# Editing a minibinder against a Rossmann fold protein

The target is a Rossmann fold domain-containing protein from Erythrobacter sp., and the binder is a 94-residue minibinder.

Target sequence: MALAQYQVSELPESPLEASAAFFAEHLDAARSVACGGDLLIILPSAGPDHAEWRQAVARDMARDAAPSRVNVIGAGDQAQKETLIRYLADAKGVTGHYSQTND

Starting design: SKEEKELLEKIKKTDFKDPKEIVKLGKEFKKVMSKEKSKEAAKLLLSRLIEQMKAEGIAELFAKPEFSDAYNPLLYFVYKNFGDDEEIKAKFAF

The binder's fifth helix lays Tyr76 and Tyr79 against a target helix running through Thr83, Tyr87 and Asp90, while its Ser68 and Asp69 make polar contacts with target Arg59. Binder Phe92 and Phe94 meet the target loop that follows that helix.

Nothing is measured in a lab: every structure and outcome here is computed. A script chooses the edits, each time working from the running best. Residues belong to the binder unless marked as the target's.

## Variant 1

The edits are Ala63 to Ile, Tyr79 to Met, Phe92 to Leu and Ala93 to Glu. Ala63 rests on target Arg63, and Ala93 grazes target Asp90 and Lys92. Tyr79 and Phe92 pack on target Tyr87 and hydrogen-bond to target Asp90 and the target Lys92 backbone, respectively. Would predicted binding get stronger?

Prediction: No, it would weaken greatly. No reliable pose emerges. Losing two aromatic rings around target Tyr87 is a plausible cause, though the four edits cannot be separated.

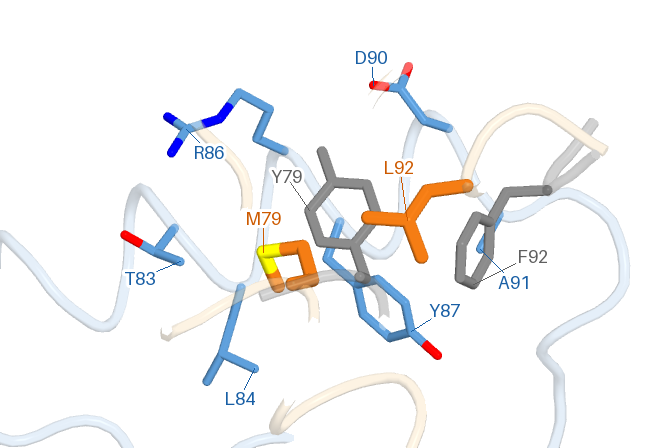
Tyr79 to Met and Phe92 to Leu near target Tyr87 and Asp90, with old side chains gray, new ones orange and target residues blue. Only one of the repeated predictions is pictured each time, with dashes for its possible hydrogen bonds; the text goes by what most predictions agree on, which may be fewer bonds.

## Variant 2

Leu75 to Asp comes with Phe92 to His. Leu75 brushes target Tyr87 and Val94, while Phe92 packs on target Tyr87 and Ala91. Would dropping this variant mean missing a better predicted binder?

Prediction: No, binding declines steeply. The binder's placement becomes uncertain, perhaps because both edits bring polar groups to a hydrophobic patch.

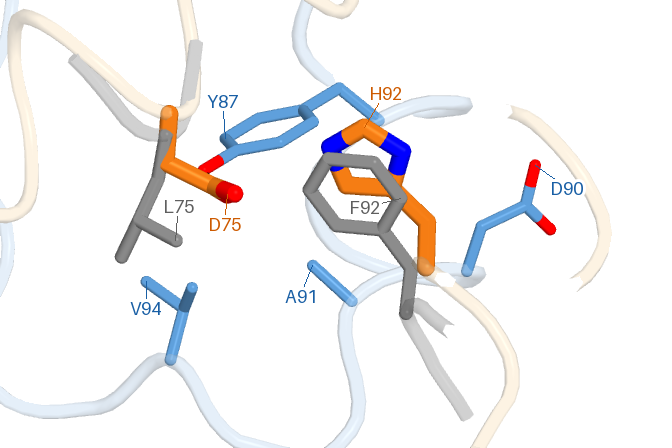
Phe92 to His and Leu75 to Asp near target Tyr87, Ala91 and Val94.

## Variant 3

The edits are Phe62 to Thr, Ala93 to His and Phe94 to Trp. Phe62 skims target Arg59 and Thr95, Ala93 skims target Asp90 and Lys92, and Phe94 lies on target Gly93. Does this improve predicted binding?

Prediction: Yes, binding goes up, and this becomes the running best. Thr62 lightly touches target Arg63 and Thr95, His93 packs on target Asp90, and Trp94 stays on target Gly93. Leu75 now packs on target Tyr87, and Tyr79 on target Arg86. A closer fit along that helix may outweigh contacts lost by Ile58, Ala63 and Ser68.

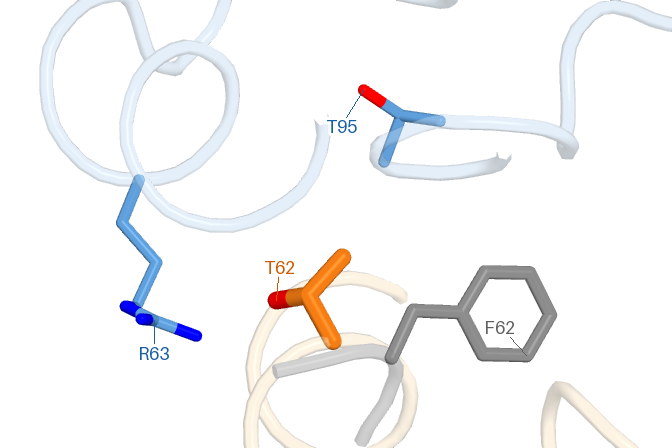
Phe62 to Thr near target Arg63 and Thr95.

## Variant 4

Ile58 to Pro comes with Pro73 to Asp. Ile58 now packs on target Thr95, and Pro73 has no steady target contact. Is the predicted binder stronger or weaker than the running best?

Prediction: Stronger, so both edits carry forward. Pro58 only grazes target Thr95 and Asp73 makes no steady contact, so the contacts do not explain the gain.

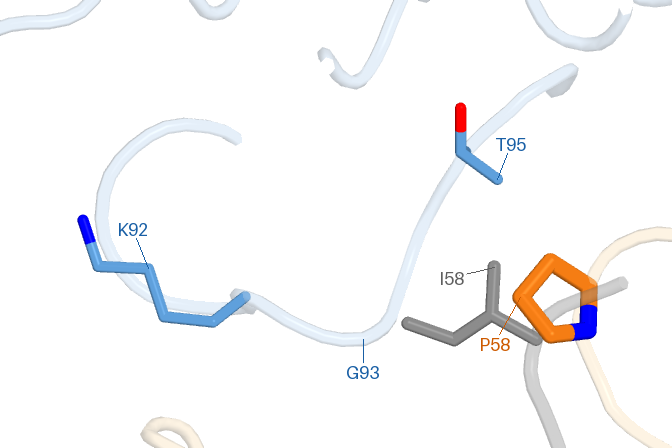
Ile58 to Pro near target Gly93 and Thr95.

## Variant 5

The edits are Leu49 to Met, Tyr76 to Phe and Trp94 to Phe. Leu49 has no lasting target contact, Tyr76 packs on target Thr83, Leu84 and Tyr87, and Trp94 covers target Gly93. With these edits, would predicted binding strengthen?

Prediction: No, it would weaken instead. Both new rings keep the same partners and Met49 gains none, but Thr62 loses a hydrogen bond it has been making to target Arg63. That loss, the missing hydroxyl or the smaller ring at 94 could each contribute.

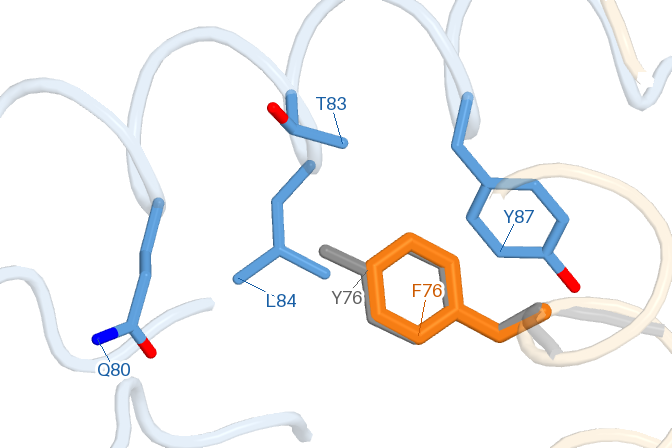
Tyr76 to Phe near target Thr83, Leu84 and Tyr87.

## Variant 6

Tyr79 to Trp comes with Lys80 to Asn. Tyr79 packs on target Arg86, Tyr87 and Asp90, hydrogen-bonding to the last; Lys80 brushes target Thr83. Would skipping this variant forfeit a better predicted binder?

Prediction: No, binding falls sharply. Trp79 keeps the hydrogen bond and reaches target Thr83, which Asn80 still brushes. However, neither Trp79 nor Phe92 now packs on target Asp90, suggesting that the bulkier ring fits poorly.

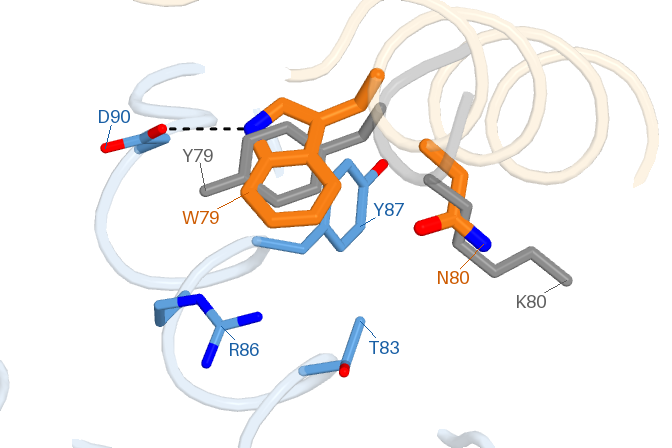
Tyr79 to Trp and Lys80 to Asn near target Thr83, Arg86, Tyr87 and Asp90.

## Variant 7

Tyr76 to Phe comes with Phe92 to Leu. Tyr76 sits on target Thr83, Leu84 and Tyr87. Phe92 packs on target Tyr87, Asp90 and Ala91, with a backbone hydrogen bond to target Lys92. Does predicted binding improve?

Prediction: No, it is far worse. Phe76 leaves target Thr83, and Leu92 retains only target Tyr87. Thr62 loses its hydrogen bonds to target Arg63, although Asp69 regains a salt bridge with target Arg59. Variant 5 also has Phe76 and falls less, so Leu92 probably adds to the damage.

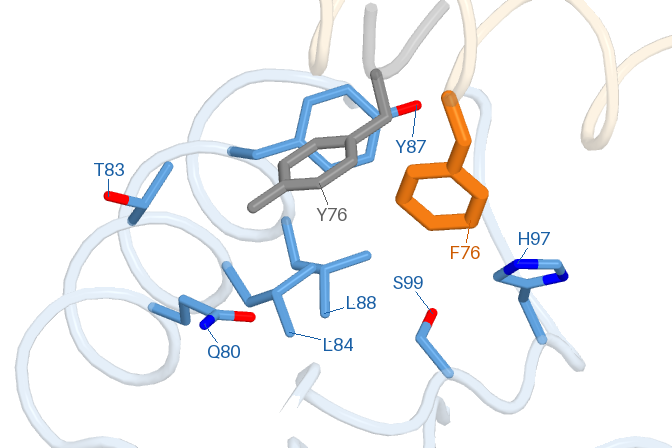
Tyr76 to Phe near target Thr83, Leu84 and Tyr87.

## Variant 8

The edits are Ile22 to Val, Phe67 to Leu, Asp69 to Ile and Glu86 to Pro. Only Asp69 reaches the target, grazing its Gln55 and His97. Is the modelled binder stronger or weaker?

Prediction: Stronger, and it becomes the running best. Ile69 only grazes target Gln55, while Thr62's backbone hydrogen bond to target Arg63 and Asn72's bond to target His97 disappear. The contacts leave this gain unexplained.

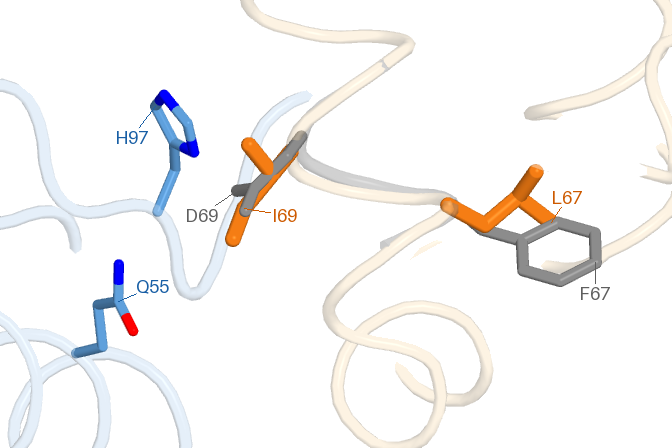
Asp69 to Ile and Phe67 to Leu, with target Gln55 and His97.

## Variant 9

Glu40 to Lys and Ile50 to Val alter third-helix residues with no steady target contact. Would predicted binding get stronger?

Prediction: No, it would stay about the same, so neither edit is kept. Pro58 settles on target Gly93, but neither new residue engages the target, which may be why even a charge reversal is tolerated.

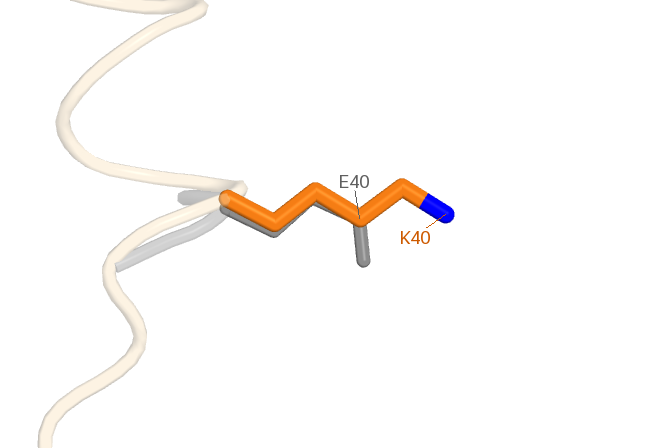
Glu40 to Lys, with no target residue close enough to draw.

## Variant 10

Met33 to Leu and Lys91 to Tyr also replace residues without lasting target contacts. Would leaving this variant out mean missing a better predicted binder?

Prediction: No, it binds about the same, and the running best stands. Neither new side chain finds a target partner, and Pro58 again packs on target Gly93.

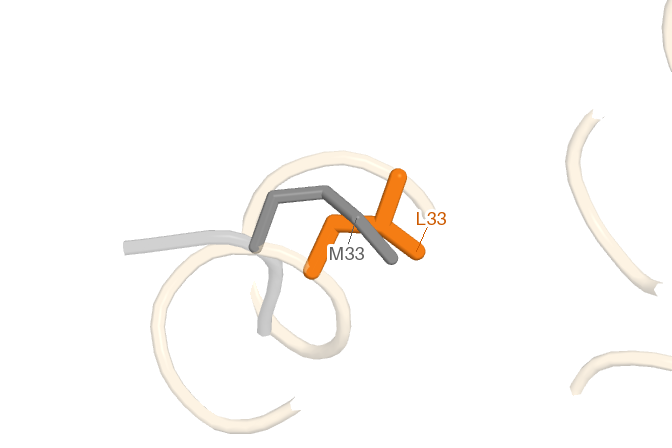
Met33 to Leu, with no target residue nearby.

## Variant 11

Leu75 to Asp comes with His93 to Ser. Leu75 packs on target Tyr87, and His93 on target Asp90. Does predicted binding go up?

Prediction: No, it is much worse, with no dependable pose. Asp75 also appears in variant 2, so the likely problem is the cost of burying a charge against target Tyr87, though Ser93 may contribute.

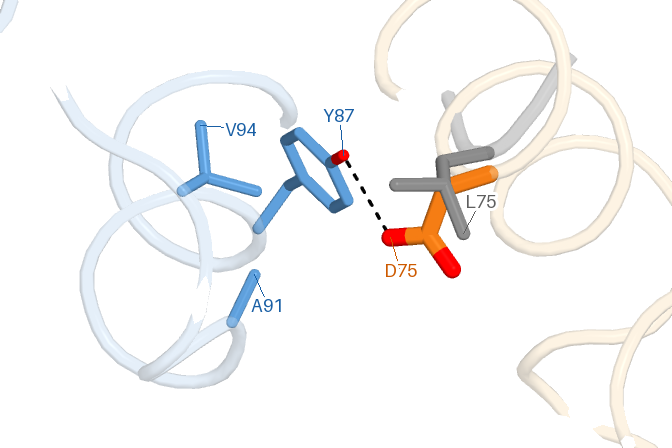
Leu75 to Asp near target Tyr87, Ala91 and Val94.

## Variant 12

The edits are Pro58 to Glu, Tyr76 to Lys and Phe92 to Leu. Pro58 skims target Gly93 and Thr95, while Tyr76 and Phe92 both pack on target Tyr87 and nearby residues. Is the predicted binder stronger or weaker?

Prediction: Far weaker. The complex has no trustworthy arrangement. Flexible, charged lysine probably replaces a flat ring poorly, and Leu92 has accompanied large losses before.

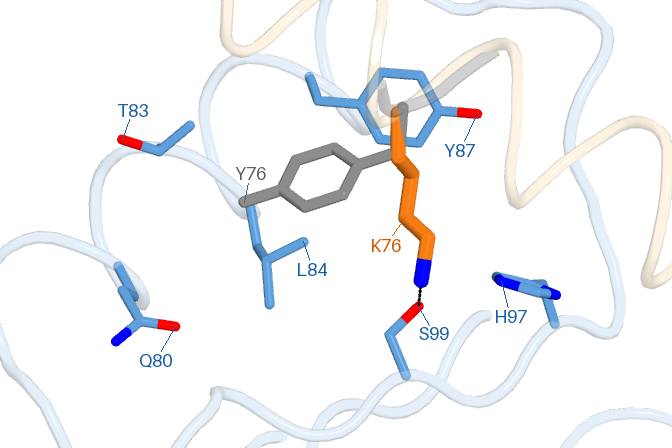
Tyr76 to Lys near target Thr83, Leu84 and Tyr87.

## Variant 13

Met33 to Leu is paired with Ile50 to Val; neither old residue steadily touches the target. Would predicted binding strengthen?

Prediction: No, it would stay about level, and the running best is unchanged. Both positions remain off the interface, and Asn72 loses a hydrogen bond to target Tyr87 at little apparent cost.

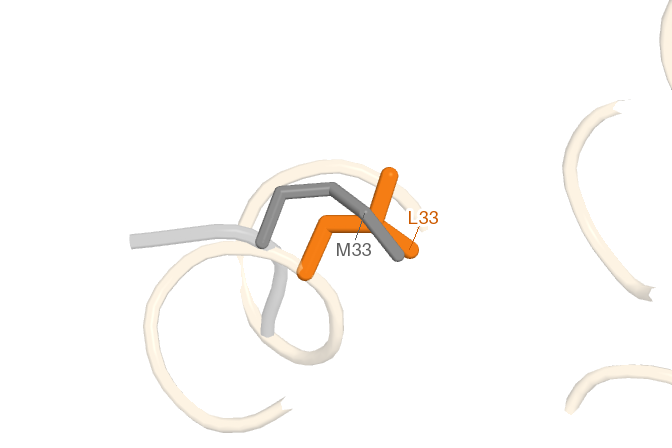
Met33 to Leu, with no target residue in range.

## Variant 14

The edits are Ala63 to Met, Leu75 to Phe, Tyr79 to Phe and Lys80 to Arg. Ala63 and Lys80 graze target Arg63 and Thr83, respectively. Leu75 and Tyr79 pack on target Tyr87, and Tyr79 hydrogen-bonds to target Asp90. Would dropping this variant sacrifice a better predicted binder?

Prediction: No, binding declines sharply, and no clear pose remains. Phe79 lacks the hydroxyl for that hydrogen bond and Phe75 may crowd the site, but neither is tested alone.

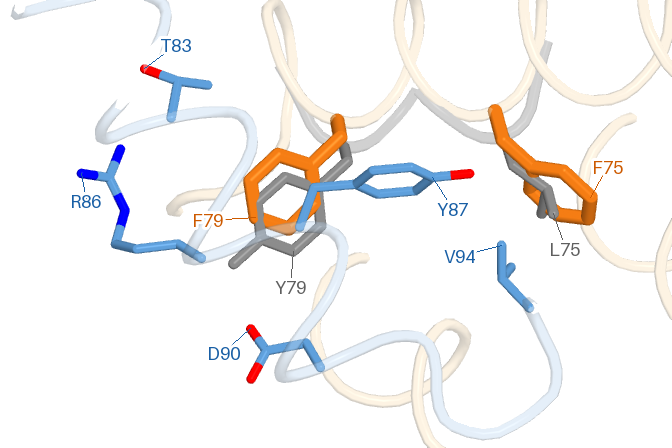
Tyr79 to Phe and Leu75 to Phe near target Tyr87 and Asp90.

## Variant 15

Ile50 to Val is paired with Lys91 to Tyr. Neither old residue holds a target contact. Does predicted binding improve?

Prediction: Yes, it goes up, and both edits carry forward. Neither new residue engages the target, but Pro58 packs on target Gly93 and Thr62 regains its backbone hydrogen bond to target Arg63. Each edit has appeared in neutral variants, so the effect may be indirect and depend on the pairing.

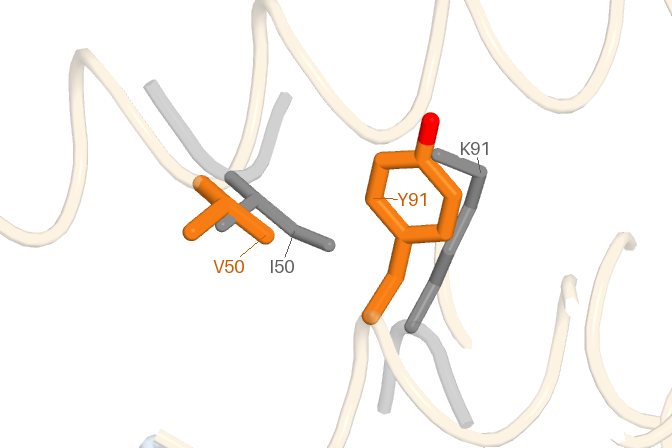
Ile50 to Val and Lys91 to Tyr, with no target residue close enough to draw.

## Variant 16

Tyr79 to Lys comes with Trp94 to Ser. Tyr79 lies across target Arg86, Tyr87 and Asp90, and Trp94 covers target Gly93. Is the modelled binder stronger or weaker?

Prediction: Much weaker, without a reliable pose. Lysine could in principle pair with target Asp90, but that seems unable to make up for losing two broad rings.

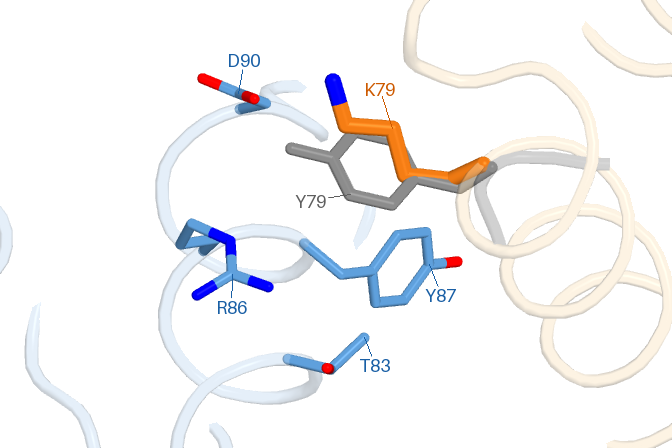
Tyr79 to Lys, laid onto the earlier design's pose, near target Arg86, Tyr87 and Asp90.

## Variant 17

Ala59 to Arg comes with Lys89 to Asn. Ala59 brushes target Arg63, Ala66 and Thr95, and Lys89 forms a salt bridge with target Asp90. Would predicted binding get stronger?

Prediction: Yes, it would, and this becomes the running best. Binder Arg59 packs on target Arg63 and Ala66, while Asn89 hydrogen-bonds to target Asp90. Arginine's long side chain probably adds useful contact area, though either edit could be responsible.

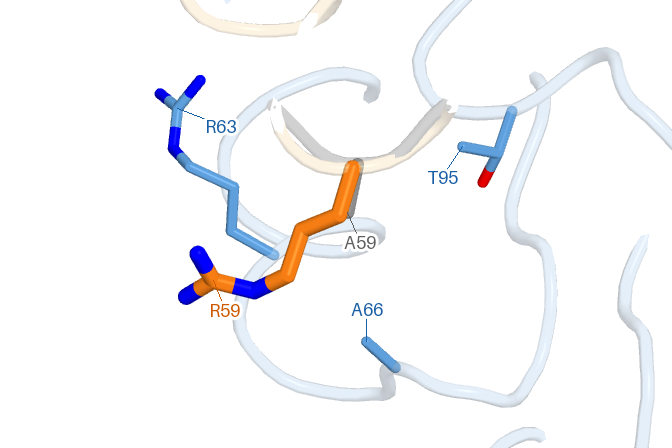
Ala59 to Arg near target Arg63, Ala66 and Thr95.

## Variant 18

The edits are Tyr76 to Lys and Tyr79 to Lys. Both tyrosines pack on target Tyr87, and Tyr79 hydrogen-bonds to target Asp90 and the target Arg86 backbone. Would skipping this variant mean missing a better predicted binder?

Prediction: No, binding drops steeply and the pose becomes uncertain. The lysines probably sacrifice ring packing while adding positive charge near target Arg86.

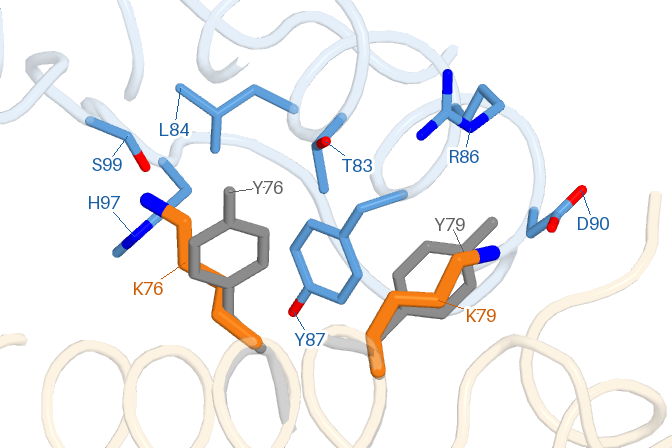
Tyr76 to Lys and Tyr79 to Lys, laid onto the earlier design's pose, near target Leu84, Arg86, Tyr87 and Asp90.

## What this target wants

The best design is variant 17, which inherits the edits of variants 3, 4, 8 and 15. It is predicted to bind far better than the start, through a confidently modelled interface.

Final design: SKEEKELLEKIKKTDFKDPKEVVKLGKEFKKVMSKEKSKEAAKLLLSRLVEQMKAEGPRELTAKPELSIAYNDLLYFVYKNFGDDPEINAYFHW

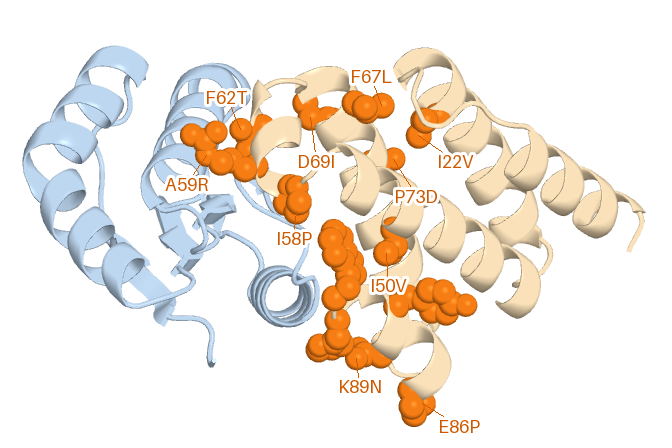
The final complex, with the target pale blue, the binder pale orange and side chains that differ from the start as orange spheres.

Every variant combines edits, so preferences at single positions are inferences. The predictions favor surrounding target Tyr87 with Leu75, Tyr76, Tyr79 and Phe92. That means a modest hydrophobic side chain at 75, tyrosine at 76 over target Thr83 and Leu84, tyrosine at 79 to pack and hydrogen-bond to target Asp90, and phenylalanine at 92 against target Ala91.

Around this core, they favor Asn89 and His93 beside target Asp90, and the broad ring of Trp94 on target Gly93. Near target Arg63, they favor a small hydrogen-bonding threonine at 62 and a long arginine at 59.

They disfavor charges at 75, 76 and 79, and leucine or histidine at 92. Even aromatic substitutes for the two tyrosines appear only in variants with weaker predicted binding.